The chemical problem at this site is a mixed surface: the target's helices present greasy phenylalanines, methionines and isoleucines among arginines, glutamates and histidines. A binder has to cover the nonpolar parts without stranding polar groups away from water. The target is a MarR family DNA-binding transcriptional regulator from Eubacteriales, and the binder is a 71-residue miniprotein with three helices.

Target sequence: MADIQDDRKLEETITRELFTSFSNVRKLMGKVHSNRVLHPAEFMMLGAIHHGGGKCGEDKGEDCAPGVSISELCKRAHSTKSATSKMLKGLEEKDYIKRITDTRDRRVVYITLTETGNEIIQDSTKRIHEFMEKTIQKMGEEEARNLIHTLNRLYDAMQEVTKESDESSTL

Starting binder: SEEEREEERAARALAALLPLLKKYEPYFTDEEAEDFFYFIYWAAILVEYLAKKNGNEEAKRLAKNIFSRIQ

All structures and binding effects here are model predictions, so please don't take them for laboratory results. Each trial makes one replacement in the current lead, which is initially the starting binder.

## Trial 1: Phe67

Phenylalanine 67 to lysine probably makes no difference to predicted binding. In the binder's third helix, Phe67 only grazes the target's His51 and His129, while the lysine hydrogen-bonds to His129. Trading a marginal ring contact for a bond that competes with water may simply be an even exchange. Phe67 stays.

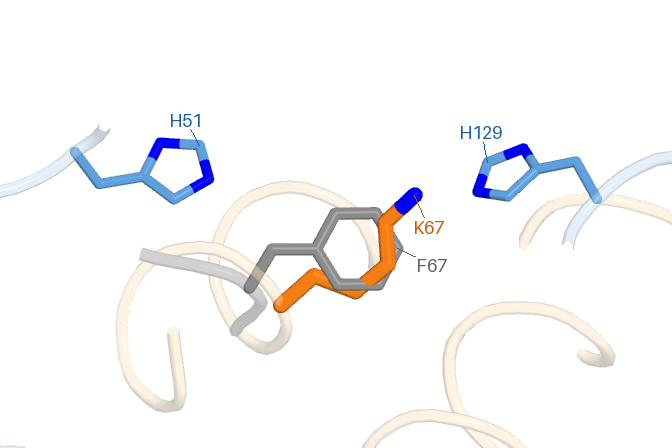
Phenylalanine 67 to lysine beside the target's His51 and His129, with the old side chain gray, the new one orange and target residues blue. Here and below, any dashes link polar atoms that lie close in one sampled model; the description keeps to bonds found in a majority of the models.

## Trial 2: Ala13

If I had to sum up the prediction for alanine 13 to asparagine in a word, it'd be "better". Ala13, in the binder's first helix, rests against the target's Tyr155. Asparagine keeps that contact and adds a hydrogen bond to the target's Asn152. An amide can both donate and accept hydrogen bonds, so I infer that it suits this polar neighbor at little cost to the existing fit. This design becomes the current lead.

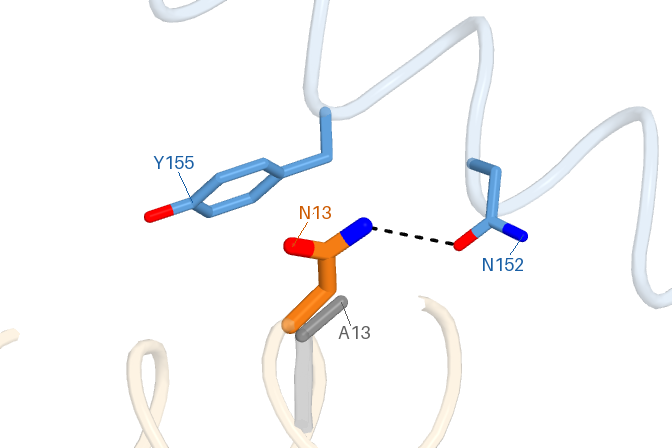
Alanine 13 to asparagine, with the target's Asn152 and Tyr155.

## Trial 3: Glu3

Glutamate 3 to glutamine likely leaves the modelled binder neither tighter nor looser than the current lead. Near the start of the first helix, Glu3 lies against the target's Arg145 and forms a salt bridge with it. Glutamine preserves the contact but gives up the charge. The bridge seems dispensable, perhaps because the binder's Glu7 pairs with the same arginine. The replacement is not kept.

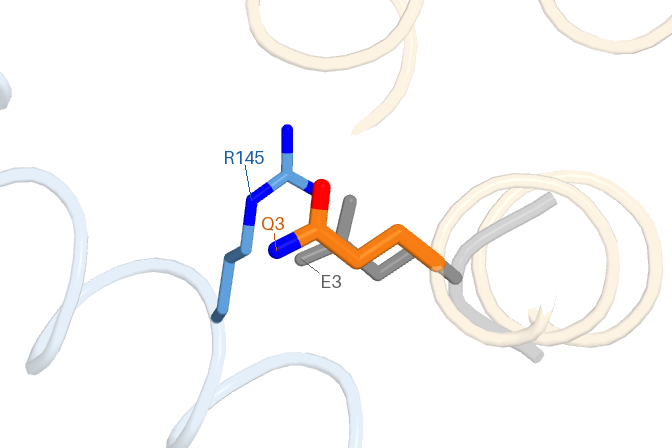
Glutamate 3 to glutamine, with the target's Arg145.

## Trial 4: Asp35

Aspartate 35 to glutamate probably has no real effect on computed binding. In the current lead, Asp35 in the second helix has no consistent partner, whereas the longer glutamate reaches the target's Arg26 and forms a salt bridge. However, aspartate makes that same bridge in the starting model, so the extra length may offer little that is new. Asp35 stays.

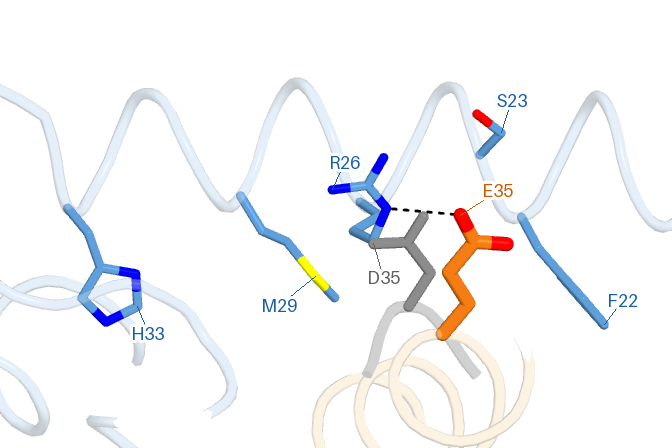
Aspartate 35 to glutamate, with the target's Phe22, Arg26 and nearby residues.

## Trial 5: Glu3 again

In a word, the prediction for glutamate 3 to lysine is "neutral". The lysine still lies along the target's Arg145, but the salt bridge gives way to two positive charges close together. With negative, uncharged and positive side chains all faring alike, I suspect that water screens this end of the helix. The current lead keeps Glu3.

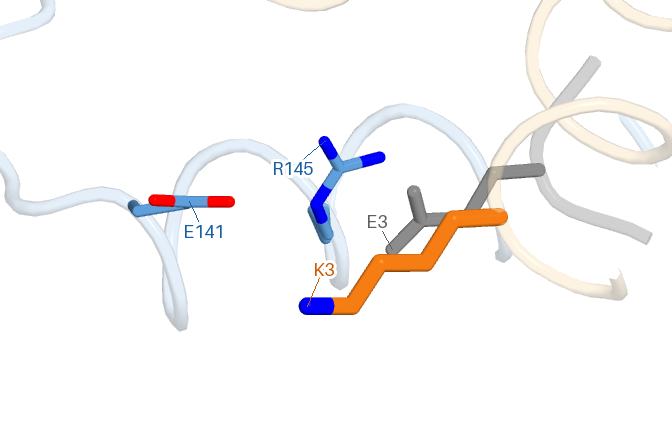
Glutamate 3 to lysine, with the target's Glu141 and Arg145.

## Trial 6: Phe37

Phenylalanine 37 to leucine likely leaves predicted affinity about where the current lead has it. Phe37, in the second helix, leans on His78 in a target loop. Leucine loses that contact and just brushes the target's Met44. The ring's contact with the histidine apparently contributes little, though dropping it gains nothing either, and Phe37 remains.

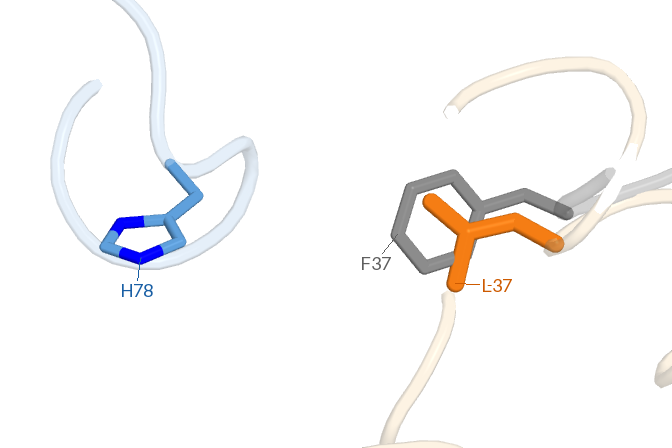
Phenylalanine 37 to leucine, with the target's His78.

## Trial 7: Trp42

Tryptophan 42 to leucine probably improves binding, according to the model. Midway along the second helix, Trp42 sits against the target's Met29, while leucine settles against the target's Ile128 and Met132 instead. My reading is that a compact, branched side chain fits this nonpolar patch better than a broad, rigid ring system.

Other contacts shift too. The binder's Asp30 gains hydrogen bonds to the target's Thr80, and the binder's Gln71 loses its bond to the target's His51, so the benefit may not be purely local. This design, carrying Asn13 and Leu42, becomes the current lead.

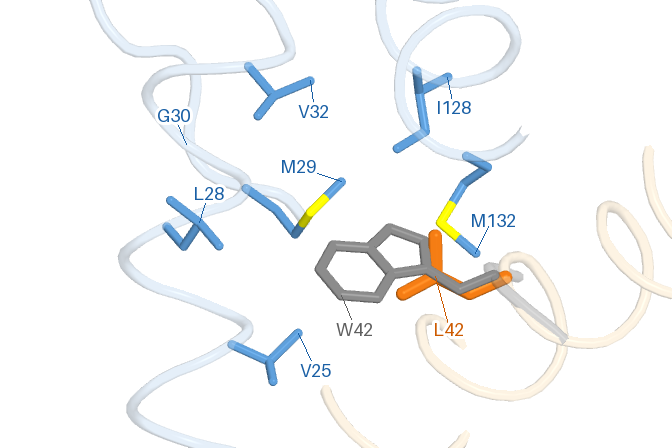
Tryptophan 42 to leucine, with the target's Met29, Ile128, Met132 and nearby residues.

## Trial 8: Glu25

My one-word summary of the prediction for glutamate 25 to glutamine is "neutral". Both side chains, late in the first helix, touch the target's His78, and glutamine adds a hydrogen bond to its backbone. Meanwhile, the binder's Asp30 and Ser68 lose bonds to the target's Thr80 and Arg76, which may cancel any gain. Glu25 stays.

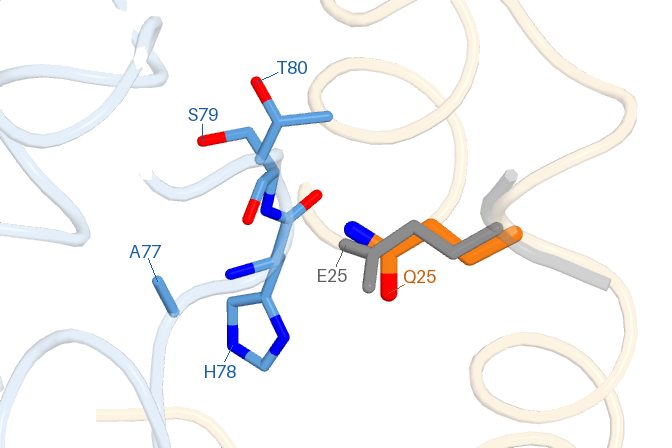
Glutamate 25 to glutamine, with the target's Ala77, His78, Ser79 and Thr80.

## Trial 9: Ser68

Serine 68 to lysine likely gives a binder that is neither tighter nor looser than the current lead in the model. Ser68, in the third helix, has a hydrogen bond involving backbone with the target's Arg76. Lysine loses it and only skims the target's His51 and Arg76. A new salt bridge between the binder's Lys52 and the target's Glu133 might compensate. The replacement is not carried forward.

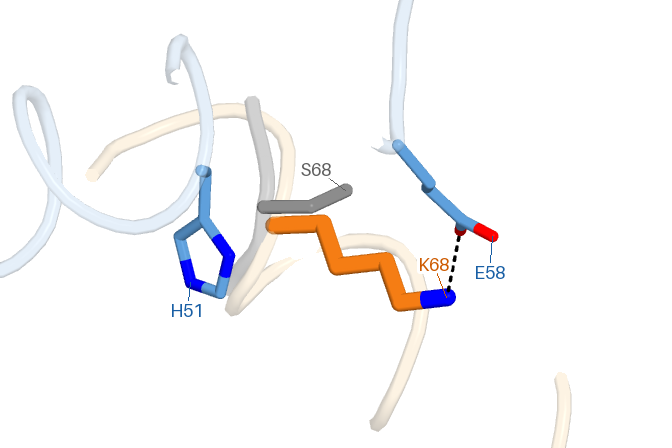
Serine 68 to lysine, with the target's His51 and Glu58.

## Trial 10: Leu42

Leucine 42 to phenylalanine probably impairs predicted binding. The ring keeps contact with the target's Met132 but leaves Ile128 for Val25 and Met29. Both aromatics tried here thus touch Met29, miss Ile128 and fare worse than leucine. That suggests shape matters more at this spot than sheer nonpolar bulk. Leu42 stays.

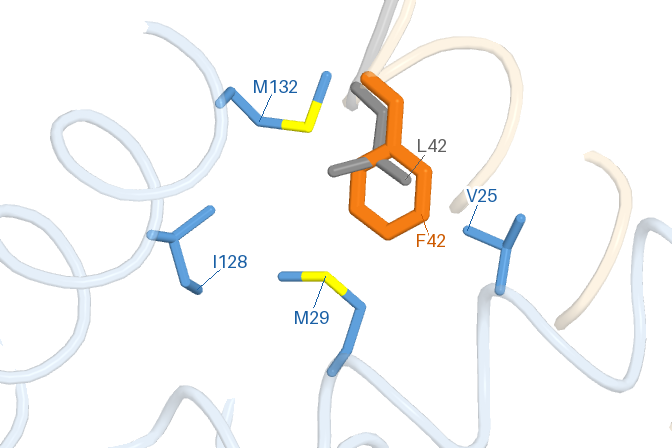
Leucine 42 to phenylalanine, with the target's Val25, Met29, Ile128 and Met132.

## Trial 11: Phe36

For phenylalanine 36 to isoleucine, the word for the modelled outcome is "neutral". Phe36, in the second helix, nestles against the target's Phe19 and Phe22, and isoleucine reaches both as well. This aromatic patch appears to accept a nonpolar partner without needing another ring. The current lead keeps Phe36.

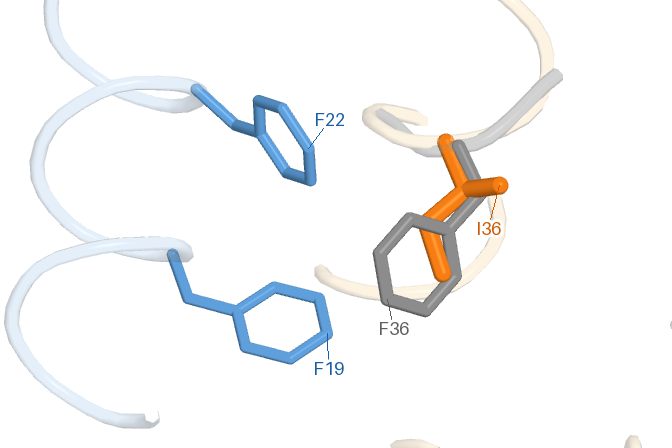
Phenylalanine 36 to isoleucine, with the target's Phe19 and Phe22.

## Trial 12: Leu50

Leucine 50 to tyrosine likely makes the binder looser than the current lead, as computed. Late in the second helix, Leu50 fits against the target's Ala144, Arg145 and Ile148. Tyrosine retains these and extends to the target's Ile136 and Glu141, so it touches more yet does worse. The larger ring and its hydroxyl may be awkward to accommodate.

The binder's Lys22 and Asp30 also lose distant contacts, but the same losses accompany the neutral isoleucine 36 variant, so I wouldn't blame them. Leu50 stays.

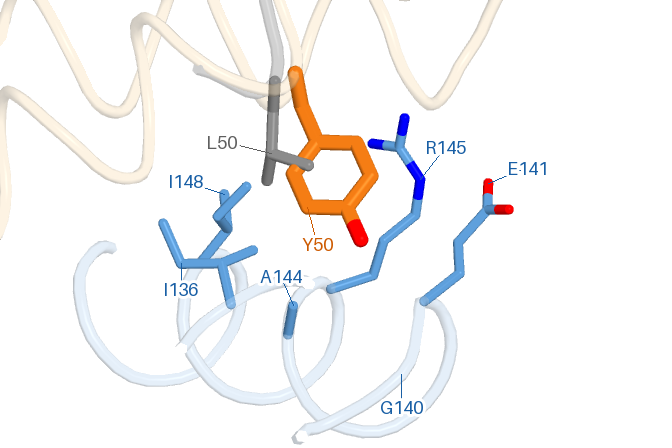
Leucine 50 to tyrosine, with the target's Ile136, Glu141, Ala144, Arg145, Ile148 and Gly140.

## Trial 13: Leu46

Leucine 46 to phenylalanine probably weakens binding in the model. One helical turn from position 42, Leu46 sits among the target's Ile136, Ala144, Leu147 and Ile148. Phenylalanine keeps those neighbors and adds the target's Met139. No local contact is lost, so my inference is that leucine already fills the space and the ring strains the fit. The current lead keeps Leu46.

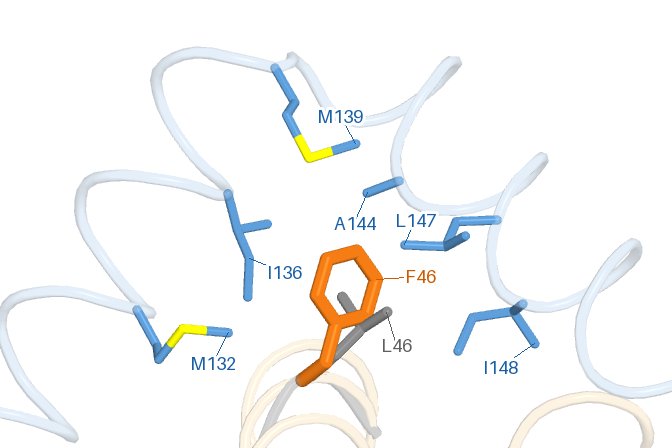
Leucine 46 to phenylalanine, with the target's Ile136, Met139, Ala144, Leu147, Ile148 and Met132.

## Trial 14: Glu7

Boiled down to a word, the prediction for glutamate 7 to phenylalanine is "worse". Glu7, in the first helix, forms a salt bridge with the target's Arg145. Phenylalanine lies against that arginine and the target's Ile148, but cannot pair with the charge. This bridge may matter more than the one from the binder's Glu3, although a single variant can't separate the loss of charge from the added bulk. Glu7 stays.

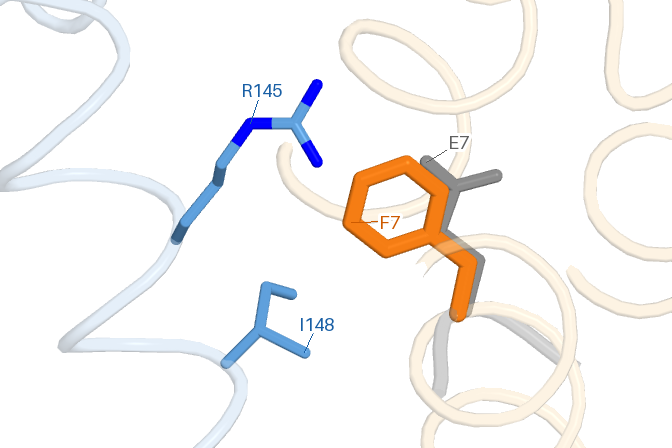
Glutamate 7 to phenylalanine, with the target's Arg145 and Ile148.

## Trial 15: Phe39

Phenylalanine 39 to tyrosine likely lowers predicted affinity relative to the current lead. Either ring, projecting from the second helix, meets the target's Phe22 and Val25, so the local contacts don't explain the result. Plausibly the added hydroxyl gives up water in greasy surroundings without finding a hydrogen-bond partner on the target. Phe39 is retained.

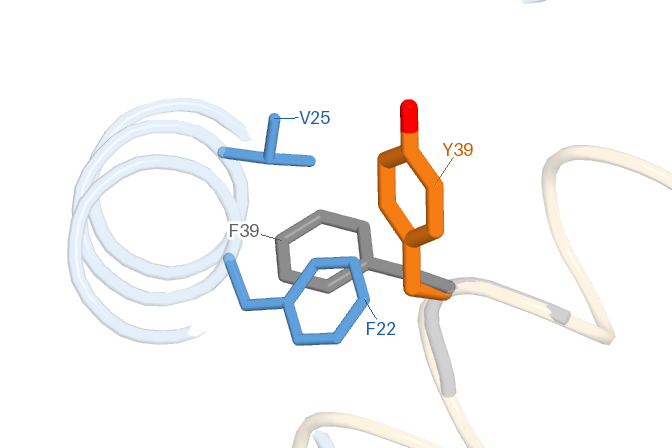
Phenylalanine 39 to tyrosine, with the target's Phe22 and Val25.

## Trial 16: Phe36 again

Phenylalanine 36 to methionine probably makes no difference to modelled binding. Methionine holds on to the target's Phe19 but no longer reaches Phe22, while the binder's Tyr38 and Ile45 pick up contact with the target's Ile128. Taken with the isoleucine result, this suggests that position 36 tolerates several nonpolar shapes. The current lead is unchanged.

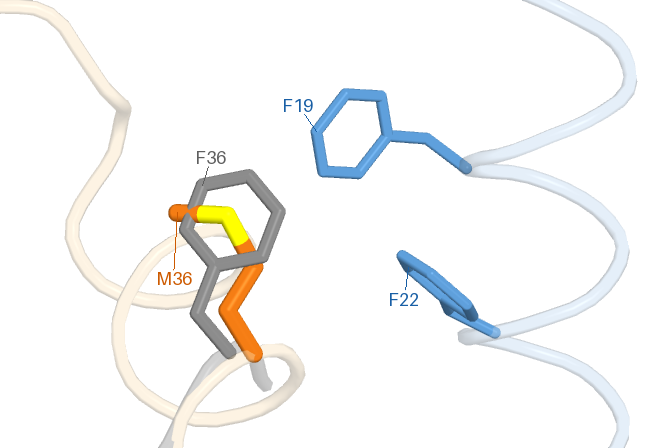
Phenylalanine 36 to methionine, with the target's Phe19 and Phe22.

## What this target wants

The best design overall is the one from trial 7, combining alanine 13 to asparagine with tryptophan 42 to leucine. It is predicted to bind far better than the starting design, and its interface is modelled with confidence.

Final binder: SEEEREEERAARNLAALLPLLKKYEPYFTDEEAEDFFYFIYLAAILVEYLAKKNGNEEAKRLAKNIFSRIQ

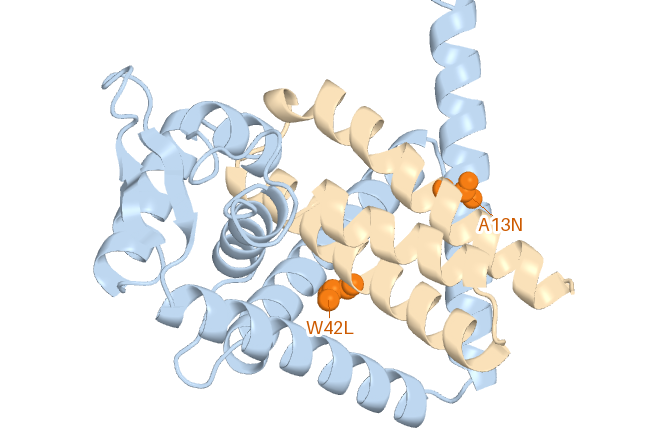
The whole final complex, with the target pale blue, the binder pale orange and the side chains that differ from the start as orange spheres.

The predictions favor a nonpolar face on the binder's second helix, closely matched in shape to the target. That means leucines at 42, 46 and 50, covering the target's surface from Ile128 and Met132 to Ile148, and phenylalanine at 39 against the target's Phe22 and Val25. Position 36 accepts phenylalanine, isoleucine or methionine. The binder's Tyr38, Tyr41, Ile45 and Tyr49 also line the interface, but are untested.

On the first helix, the predictions favor asparagine at 13, bonding to the target's Asn152, and glutamate at 7, pairing with the target's Arg145. Binder positions 3, 25, 35, 37, 67 and 68 look indifferent to the replacements tried. The changes to avoid, as modelled, are aromatic rings at 42, 46 or 50, a hydroxyl on the ring at 39, and trading the charge at 7 for a greasy ring.